# Fitting an antibody around a histidine on an S1 domain

A histidine sits on a loop of the target, next to a phenylalanine, where both chains of an antibody can reach it. The target is an S1 RNA-binding domain-containing protein from Vibrio alginolyticus, possibly just one domain of it, and the binder is an antibody Fv. Every structure and every change in binding described here comes from computation, not from experiment.

Target sequence: LKCHYMKPFIGQHFIGTASGFTHFGAFVELEENRIEGLIPLSSFQNGEFEFDAVKQKISSQSTTFTLGTKVHVLVKNVDSKQRKIMFNLKDAEHTVG

Starting design: VH: EVQLQESGPSLVKPSQTLSLTCSVTGDSITSTLWSWIRKFPGNKLEYMGYITHRGNTNYHPSLKSRISITRDTSKNQYYLQLNSVTTEDTATYYCARDQMDYWGQGTSVTVSS VL: DIVLTQSPATLSVTPGDSVSLSCRASQSVSYLLHWYQQKSHESPRLLIKYASKLHSGIPSRFSGSGSGTDFTLSINSVETEDFGMYFCQQSYDMSLTFGGGTKLEIK

The two are predicted to dock like this:
């Protein structure tokens, strides 16, 4: 239901907050509507990222994403049948870490 | 230390539903993503699907119509349900924590008349 | 779907030999390739993450290299406990596919 709502917004920019991590990406909850989607690691640029399950973060040599990190995302794809929303990362407020 | 343990029947008849439990200790199932993987005779591994920290699921397309992954956060358990099984579902089933850094011991399931 | 092809299917070696196991992807998976070991009667064990990062607690005789479509797992001076199956797995897309495996066995 919430996933279907996002279809008209493919290509639009939103502000979200990192809400979870996995070895293949970061889950992000949009601030406007609390809808969750995934930024896959394959879409990250400028370095190689790794997931740390204990510390609940993903990081490269220069950038760290932790729970609560604010991100700017583009809605890339919406799959209503699987209830999946995919984002691209546009910009981030990273934490010192 | 994080530990995962699969439990459930070792024998299921064709057309029935396979139901398995993964019991997790040493970590919360709401902390990260949790997976089901199976290994067929002949050592072929298949990633079946996952449940996220928020309870959202994703399934392998070939299983989408038959698979359900659920959880009970109060028991710190998550579950696999596979409907309408056939002999081709005979496999060892594993639960695993993301990044598949901790695996259960596996449970062997035979689908046979 | 991304297909991972592992070669050779079986590799017979003597303890003390150094070996390399290949994983080739049907399309680029960047650095998002991981390696697992499974010994007889055991669960799989994560060895290498993100092509080259040694997982905690894994002996330094294991190493990984490669990017894109061609990846290698290397074992420097194989020990008797290293015999078993080795699988690669990609996380570039959400299919999260595994390779067919390489069996490392004693000569």
């Amino acid at each position: 239901l919430k996933c279907h709502y996002m279809k008209p917004f493919i290509g639009q920019h939103f502000i979200g907050t990192a809400s979870g991590f996995t070895h293949f990406g970061a889950f992000v909850e949009l601030e406007e509507n609390r809808i969750e989607g995934l930024i896959p690691l394959s879409s990250f640029q400028n370095g190689e990222f790794e997931f740390d399950a204990v510390k609940q973060k993903i990081s490269s040599q220069s950038t760290t994403f932790t729970l609560g990190t604010k991100v700017h995302v583009l809605v890339k794809n919406v799959d209503s049948k699987q209830r999946k929303i995919m984002f691209n990362l546009k910009d981030a407020e990273h934490t010192v870490g | 230390e994080v530990q995962l343990q699969e439990s459930g029947p070792s024998l299921v008849k064709p057309s029935q539903t396979l139901s398995l439990t993964c019991s997790v200790t040493g970590d919360s199932i709401t902390s990260t993503l949790w997976s089901w993987i199976r290994k067929f005779p002949g050592n072929k591994l298949e990633y079946m699907g996952y449940i996220t920290h928020r309870g959202n699921t994703n399934y392998h397309p070939s299983l989408k119509s038959r698979i359900s992954i659920t959880r009970d956060t109060s028991k710190n358990q998550y579950y696999l349900q596979l409907n309408s099984v056939t002999t081709e579902d005979t496999a060892t089933y594993y639960c695993a924590r993301d990044q598949m850094d901790y695996w259960g011991q596996g449970t062997s399931v035979t689908v046979s008349s | 779907d991304i297909v991972l092809t592992q070669s050779p299917a079986t590799l017979s070696v003597t303890p003390g030999d150094s070996v390399s196991l290949s994983c080739r992807a049907s399309q680029s998976v960047s650095y998002l390739l991981h390696w697992y070991q499974q010994k007889s009667h055991e669960s799989p064990r994560l060895l290498i993450k993100y092509a080259s990062k040694l997982h905690s607690g894994i002996p330094s005789r294991f190493s990984g290299s490669g990017s894109g479509t061609d990846f290698t797992l290397s074992i420097n001076s194989v020990e008797t406990e290293d015999f078993g199956m080795y699988f690669c797995q990609q996380s570039y897309d959400m299919s999260l596919t595994f390779g067919g495996g390489t069996k490392l066995e004693i000569k």

Binder residues carry H: for the heavy chain or L: for the light chain, and target residues have no prefix. Numbering runs sequentially along each chain, not by an antibody scheme. Each variant is made from the best design so far and compared with it.

## The heavy chain and its neighbours near Phe27

If we swap in H:L33F + L:Y50G, does the binder hold onto the target any differently?

Result: Yes, it is predicted to hold on far less well. H:Leu33 in CDR-H1 rests against Thr22, Phe24 and Phe27. L:Tyr50 in CDR-L2 hydrogen-bonds to the backbone of His23 and Phe51 and lies against Leu41 and Glu50. The variant cannot be placed reliably on the target, so its contacts are unknown. Phenylalanine may crowd the first site while glycine empties the second, but the two effects cannot be separated.

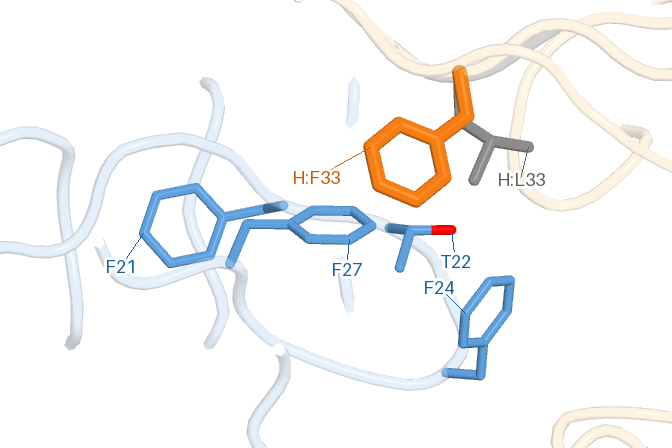
H:L33F laid onto the earlier design's pose near Thr22, Phe24 and Phe27, with the old side chain gray, the new one orange and target residues blue. These views use one predicted model apiece and draw its polar contacts as dashes; the text goes by what most predictions agree on, which may be fewer bonds.

What is the verdict on H:H53R + H:Q99P?

Result: Beneficial in the prediction, and both mutations are carried forward. In CDR-H2, H:Arg53 keeps the histidine's hydrogen bond to the Ser19 backbone but lies against Leu67 instead of Ser19, Gly20 and Phe27. In CDR-H3, H:Pro99 keeps the glutamine's contact with His23 and adds Phe51, a plausible partner for its nonpolar ring.

Nearby, H:Thr52 gains a hydrogen bond to Glu36, while H:Arg54 loses its salt bridge to that residue and H:Asp98 its hydrogen bond to Thr22. Neither mutation can be credited alone.

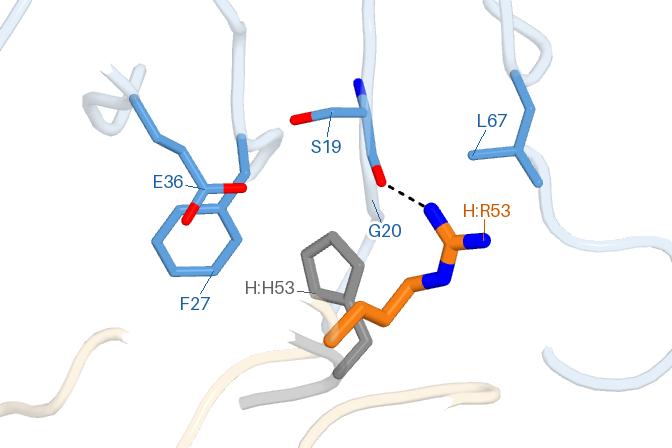
H:H53R with target residues Ser19, Gly20, Phe27, Glu36 and Leu67.

Claim: H:T52I + H:P99A and the best design so far bind about equally. True or false?

Result: False; the variant's predicted binding is much weaker. H:Ile52 still touches Phe27 but has no hydroxyl to offer Glu36. H:Ala99 stays against His23 and bonds to it through its own backbone, yet no longer reaches Phe51. H:Leu33 and H:Tyr50 also lose contact with Phe27. Either mutation, or both, could be responsible.

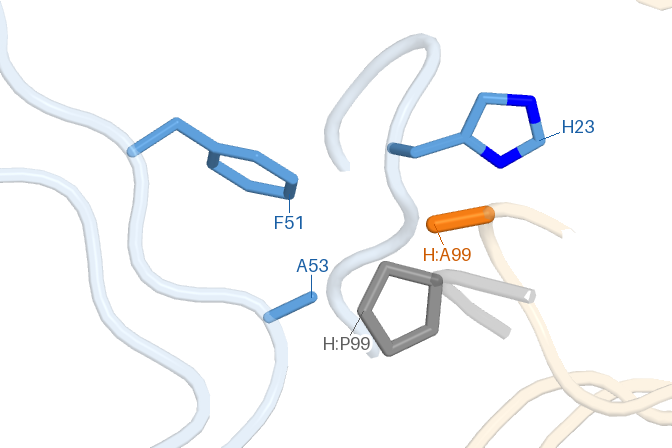
H:P99A with target residues His23, Phe51 and Ala53.

Does H:L33S by itself change the binder's hold?

Result: Yes, the modelled hold weakens. Where leucine sits against Thr22, Phe24 and Phe27, serine only grazes Phe21, Thr22 and Phe27. A small polar side chain probably leaves this largely aromatic patch poorly covered. A new salt bridge between L:Lys53 and Glu50 does not make up the difference.

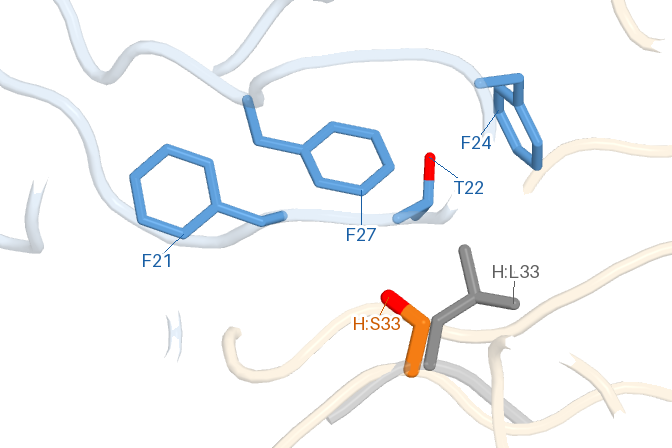
H:L33S with target residues Phe21, Thr22, Phe24 and Phe27.

## CDR-L2 and the stretch around Glu50

And the verdict on L:Y50H + L:M94S?

Result: Strongly detrimental, as computed. L:His50 gives up the tyrosine's contacts and bonds to the Phe49 backbone instead. In CDR-L3, L:Ser94 trades the methionine's nonpolar contact with Phe24 and Leu38 for a hydrogen bond to Lys84. The salt bridge to Glu50 passes from L:Lys49 to L:Lys53, and L:Gln89 loses its hydrogen bond to His23. Shrinking both side chains may uncover too much surface, though their shares of the loss are unknown.

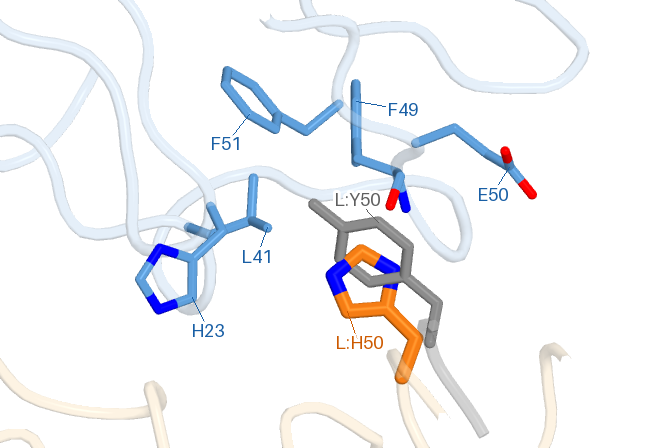
L:Y50H with target residues His23, Leu41, Phe49, Glu50 and Phe51.

True or false: L:Y50T binds about as well as the best design so far?

Result: False; it is predicted to bind worse. Threonine has a hydroxyl, as tyrosine does, but seems too short to deliver it to the target backbone, and it makes no lasting contact. L:Tyr31 in CDR-L1 also loses its contact with Glu48 and its hydrogen bond to the Phe49 backbone, so the effect spreads beyond the mutated position.

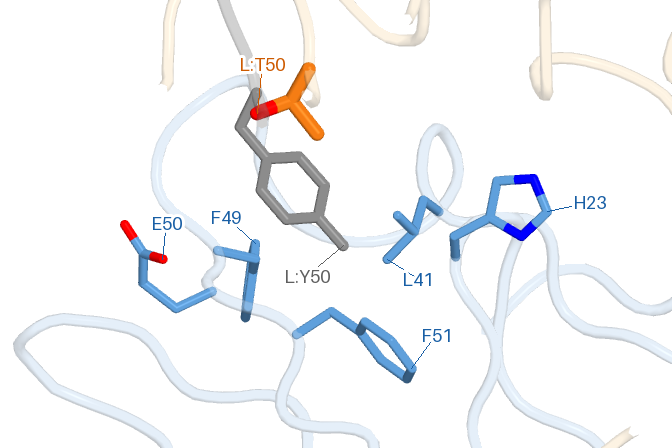
L:Y50T with target residues His23, Leu41, Phe49, Glu50 and Phe51.

If we swap in H:L33D + L:K53Q, is the hold any different?

Result: Yes, it is expected to be far weaker. The mutations replace the leucine that meets Thr22, Phe24 and Phe27 and the lysine that lies against Glu50. No dependable bound structure emerges to show what the new residues do. Burying a carboxylate among aromatic rings is usually costly, which would agree with the serine result, but removing a positive charge beside Glu50 may also contribute.

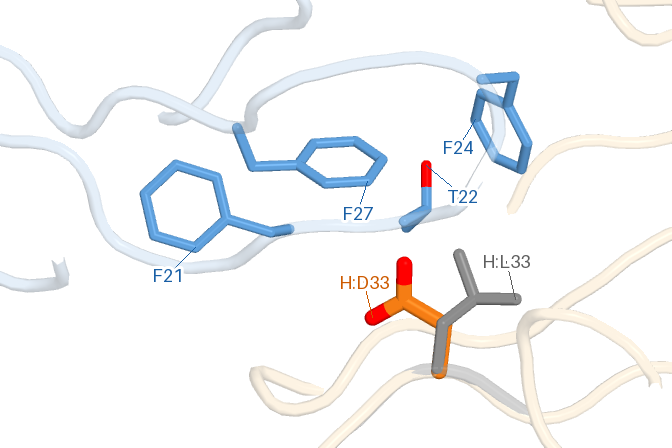
H:L33D laid onto the earlier design's pose, with target residues Phe21, Thr22, Phe24 and Phe27.

What is the verdict on L:Y50K?

Result: Detrimental, by prediction. Lysine might look like a partner for Glu50, but it forms no salt bridge there and exchanges the tyrosine's contacts for a hydrogen bond to the Phe49 backbone. As with threonine, L:Tyr31 lets go of Glu48 and the Phe49 backbone, and here H:Asp98 also sits less closely against His23. Length alone does not appear to replace the tyrosine.

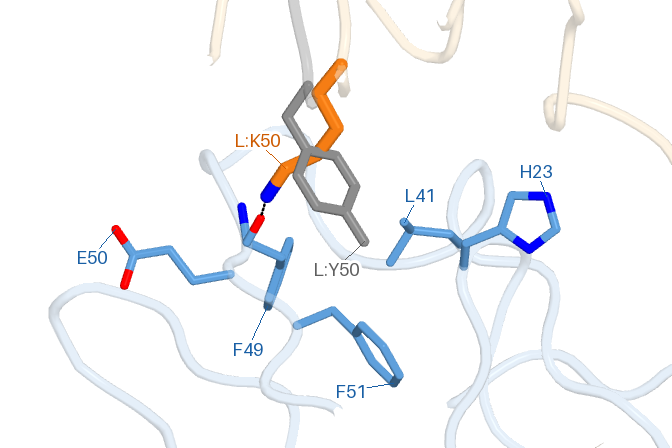
L:Y50K with target residues His23, Leu41, Phe49, Glu50 and Phe51.

## Around His23 and Phe51

Claim: L:H34N leaves binding about where it is. True or false?

Result: False; computed binding is weaker. L:His34 in CDR-L1 lies against the target's His23, whereas the smaller asparagine hardly reaches it. L:Ser91 picks up a hydrogen bond to His23, but L:Gln89 loses its own, and L:Met94 moves from Phe24 to Met86. The ring at L:34 probably helps seat the target's histidine among its partners.

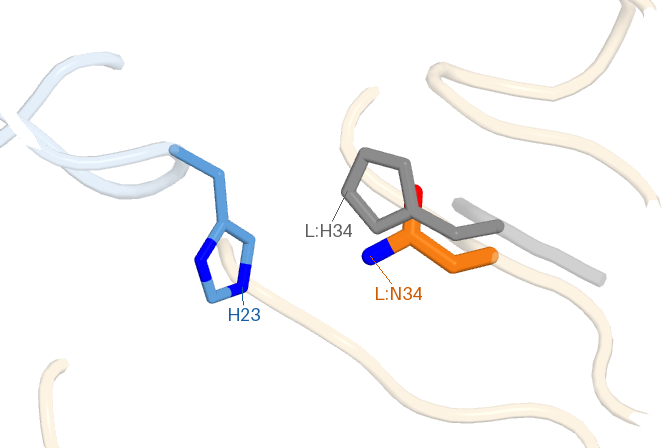
L:H34N with the target's His23.

Does the binder hold on any differently with L:S91V?

Result: Yes, it loses some of its predicted hold. L:Ser91 in CDR-L3 touches Phe24, but valine presses against His23 instead. H:Met100 also comes into contact with His23, and the hydrogen bond from L:Gln89 again disappears. A branched side chain may crowd the histidine, so that added contact comes at the expense of a polar bond.

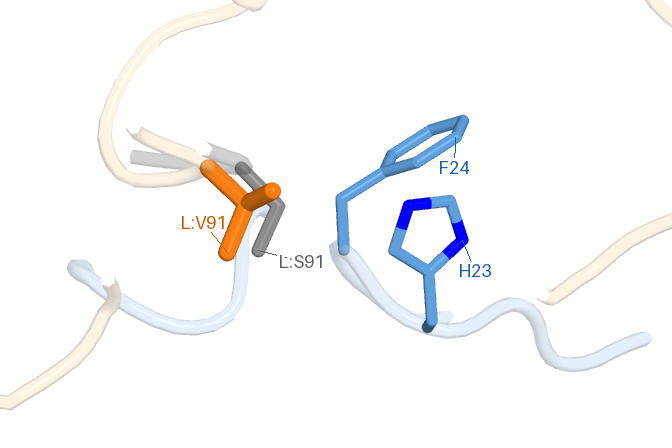
L:S91V with target residues His23 and Phe24.

How should we judge L:Y50Q?

Result: Neutral in the prediction, so the tyrosine stays. Glutamine replaces the tyrosine's contacts with a hydrogen bond to the Phe49 backbone. L:Lys49 loses its salt bridge to Glu50, and H:Asp98 eases away from His23.

Lysine makes the same backbone bond and fares worse, so that bond cannot be the whole explanation. Unlike lysine and threonine, glutamine leaves the L:Tyr31 contacts intact, which may help. Histidine also spares them, but its variant carries a second mutation.

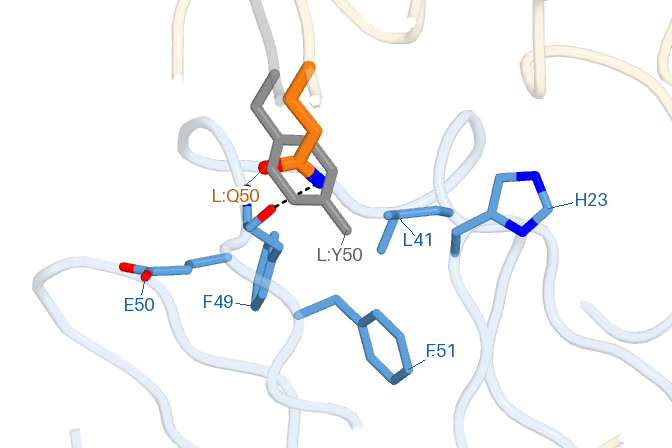
L:Y50Q with target residues His23, Leu41, Phe49, Glu50 and Phe51.

True or false: H:T32L + L:S91A binds about as well as the best design so far?

Result: True, the two are expected to bind about equally, and neither mutation is kept. H:Thr32 in CDR-H1 only brushes Phe21 and Gln56, while leucine reaches Phe51 and Ala53. L:Ala91 touches Phe24 just as serine does. Taken with the valine result, this suggests that small size matters more than a hydroxyl at L:91, although the paired mutations could be offsetting each other.

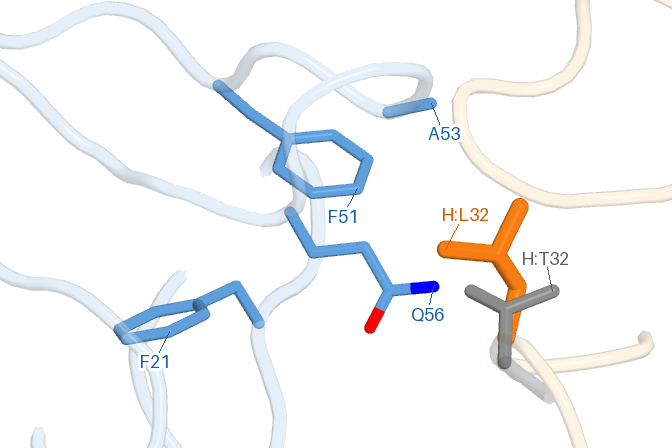
H:T32L with target residues Phe21, Phe51, Ala53 and Gln56.

## The edge by Glu36 and Lys84

If we swap in H:T52N, does the hold change?

Result: Yes, the binder is predicted to hold on better, and the mutation is carried forward. Like threonine, asparagine touches Phe27 and hydrogen-bonds to Glu36, a bond isoleucine cannot make. Its amide may offer better geometry, but the contacts do not really explain the gain. L:Lys53 forms a salt bridge with Glu50, yet that bridge also appears in weaker variants.

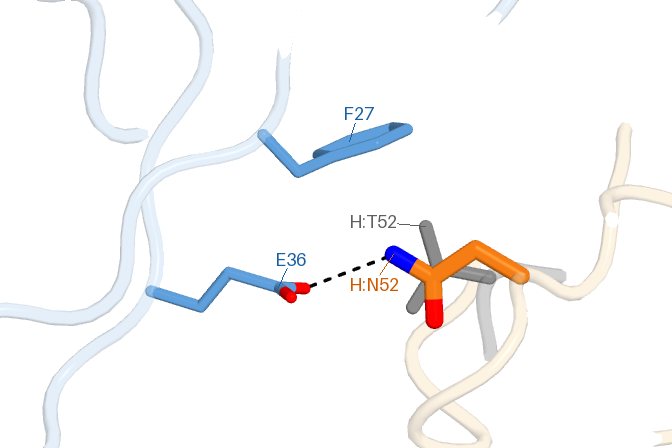
H:T52N with target residues Phe27 and Glu36.

What is the verdict on L:M94E?

Result: Neutral, as modelled, so methionine stays. Glutamate keeps the contacts with Phe24 and Leu38 and adds a salt bridge to Lys84. The cost of drawing a charged group partly out of water may cancel what the bridge gains.

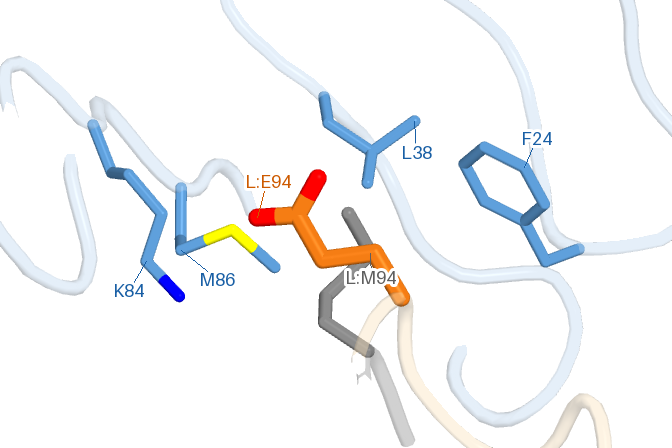
L:M94E with target residues Phe24, Leu38, Lys84 and Met86.

Claim: H:N58G and the best design so far bind about equally. True or false?

Result: True by prediction, and the mutation is not kept. H:Asn58 rests against Lys84, which glycine scarcely meets. Elsewhere, H:Asp98 shifts from close contact with His23 toward Thr22 and Phe51, and the L:Lys53 salt bridge is lost. The asparagine's contact with Lys84 appears to contribute little.

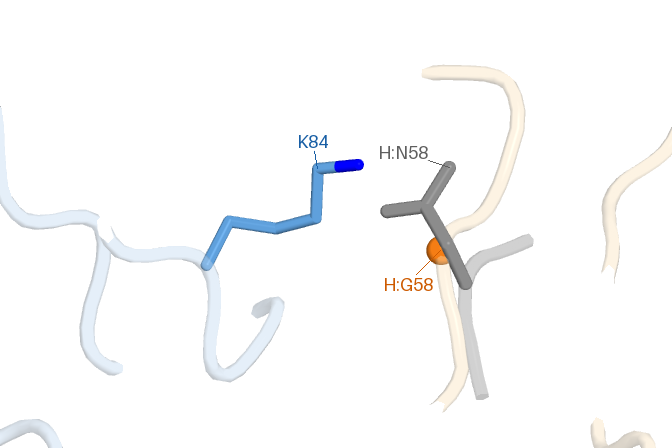
H:N58G with the target's Lys84.

Is the hold any different with L:V29I + L:M94E?

Result: Not really; predicted binding is about the same, and the pair is set aside. Neither valine nor isoleucine at L:29 in CDR-L1 makes sustained contact with the target. L:Glu94 again bridges to Lys84 and touches Phe24, though no longer Leu38, while L:Ser91 and L:Leu96 gain contact with His23. Once more, the added charge pair brings no evident benefit.

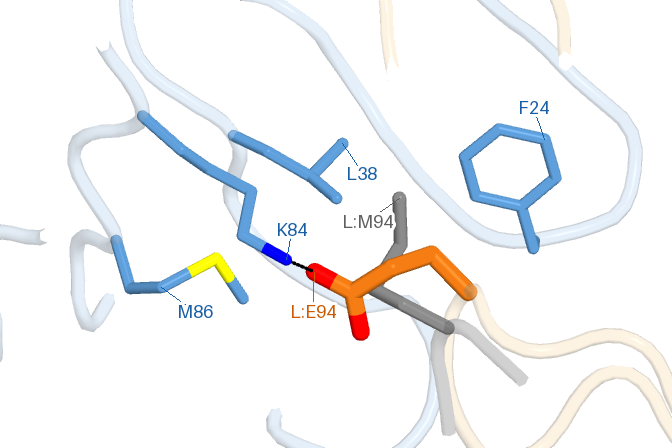
L:M94E, from the paired variant, with target residues Phe24, Leu38, Lys84 and Met86.

## What the target wants

The best design overall is H:T52N + H:H53R + H:Q99P. It is predicted to bind better than the start, and its interface is modelled with confidence.

Final design: VH: EVQLQESGPSLVKPSQTLSLTCSVTGDSITSTLWSWIRKFPGNKLEYMGYINRRGNTNYHPSLKSRISITRDTSKNQYYLQLNSVTTEDTATYYCARDPMDYWGQGTSVTVSS VL: DIVLTQSPATLSVTPGDSVSLSCRASQSVSYLLHWYQQKSHESPRLLIKYASKLHSGIPSRFSGSGSGTDFTLSINSVETEDFGMYFCQQSYDMSLTFGGGTKLEIK

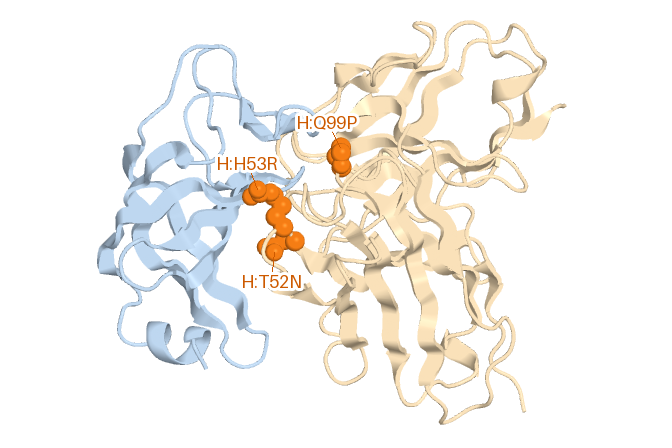
The final complex, with the target pale blue, the binder pale orange and side chains that differ from the start shown as orange spheres.

The predictions favor a close fit around His23 and Phe24. His23 meets the ring of L:His34, hydrogen bonds from L:Gln89 and H:Asp98, and H:Pro99, which also reaches Phe51. Next to it, L:91 is best kept small. H:33 suits a medium-sized nonpolar side chain, leucine, across Thr22, Phe24 and Phe27.

In CDR-H2, the predictions favor a hydrogen-bond donor for Glu36 at H:52, with asparagine ahead of threonine. Arginine at H:53 is supported only together with proline at H:99. On the light chain, tyrosine at L:50 spans Leu41, Glu50 and the nearby backbone, and only glutamine matches it among the replacements tried. L:94 accepts methionine or glutamate against Phe24, and contacts with Lys84 seem optional.

The predictions argue against serine at H:33, threonine or lysine at L:50, asparagine at L:34 and valine at L:91. They also counsel caution with bulk or charge at H:33 and a nonpolar residue at H:52, although those appear only in paired mutations.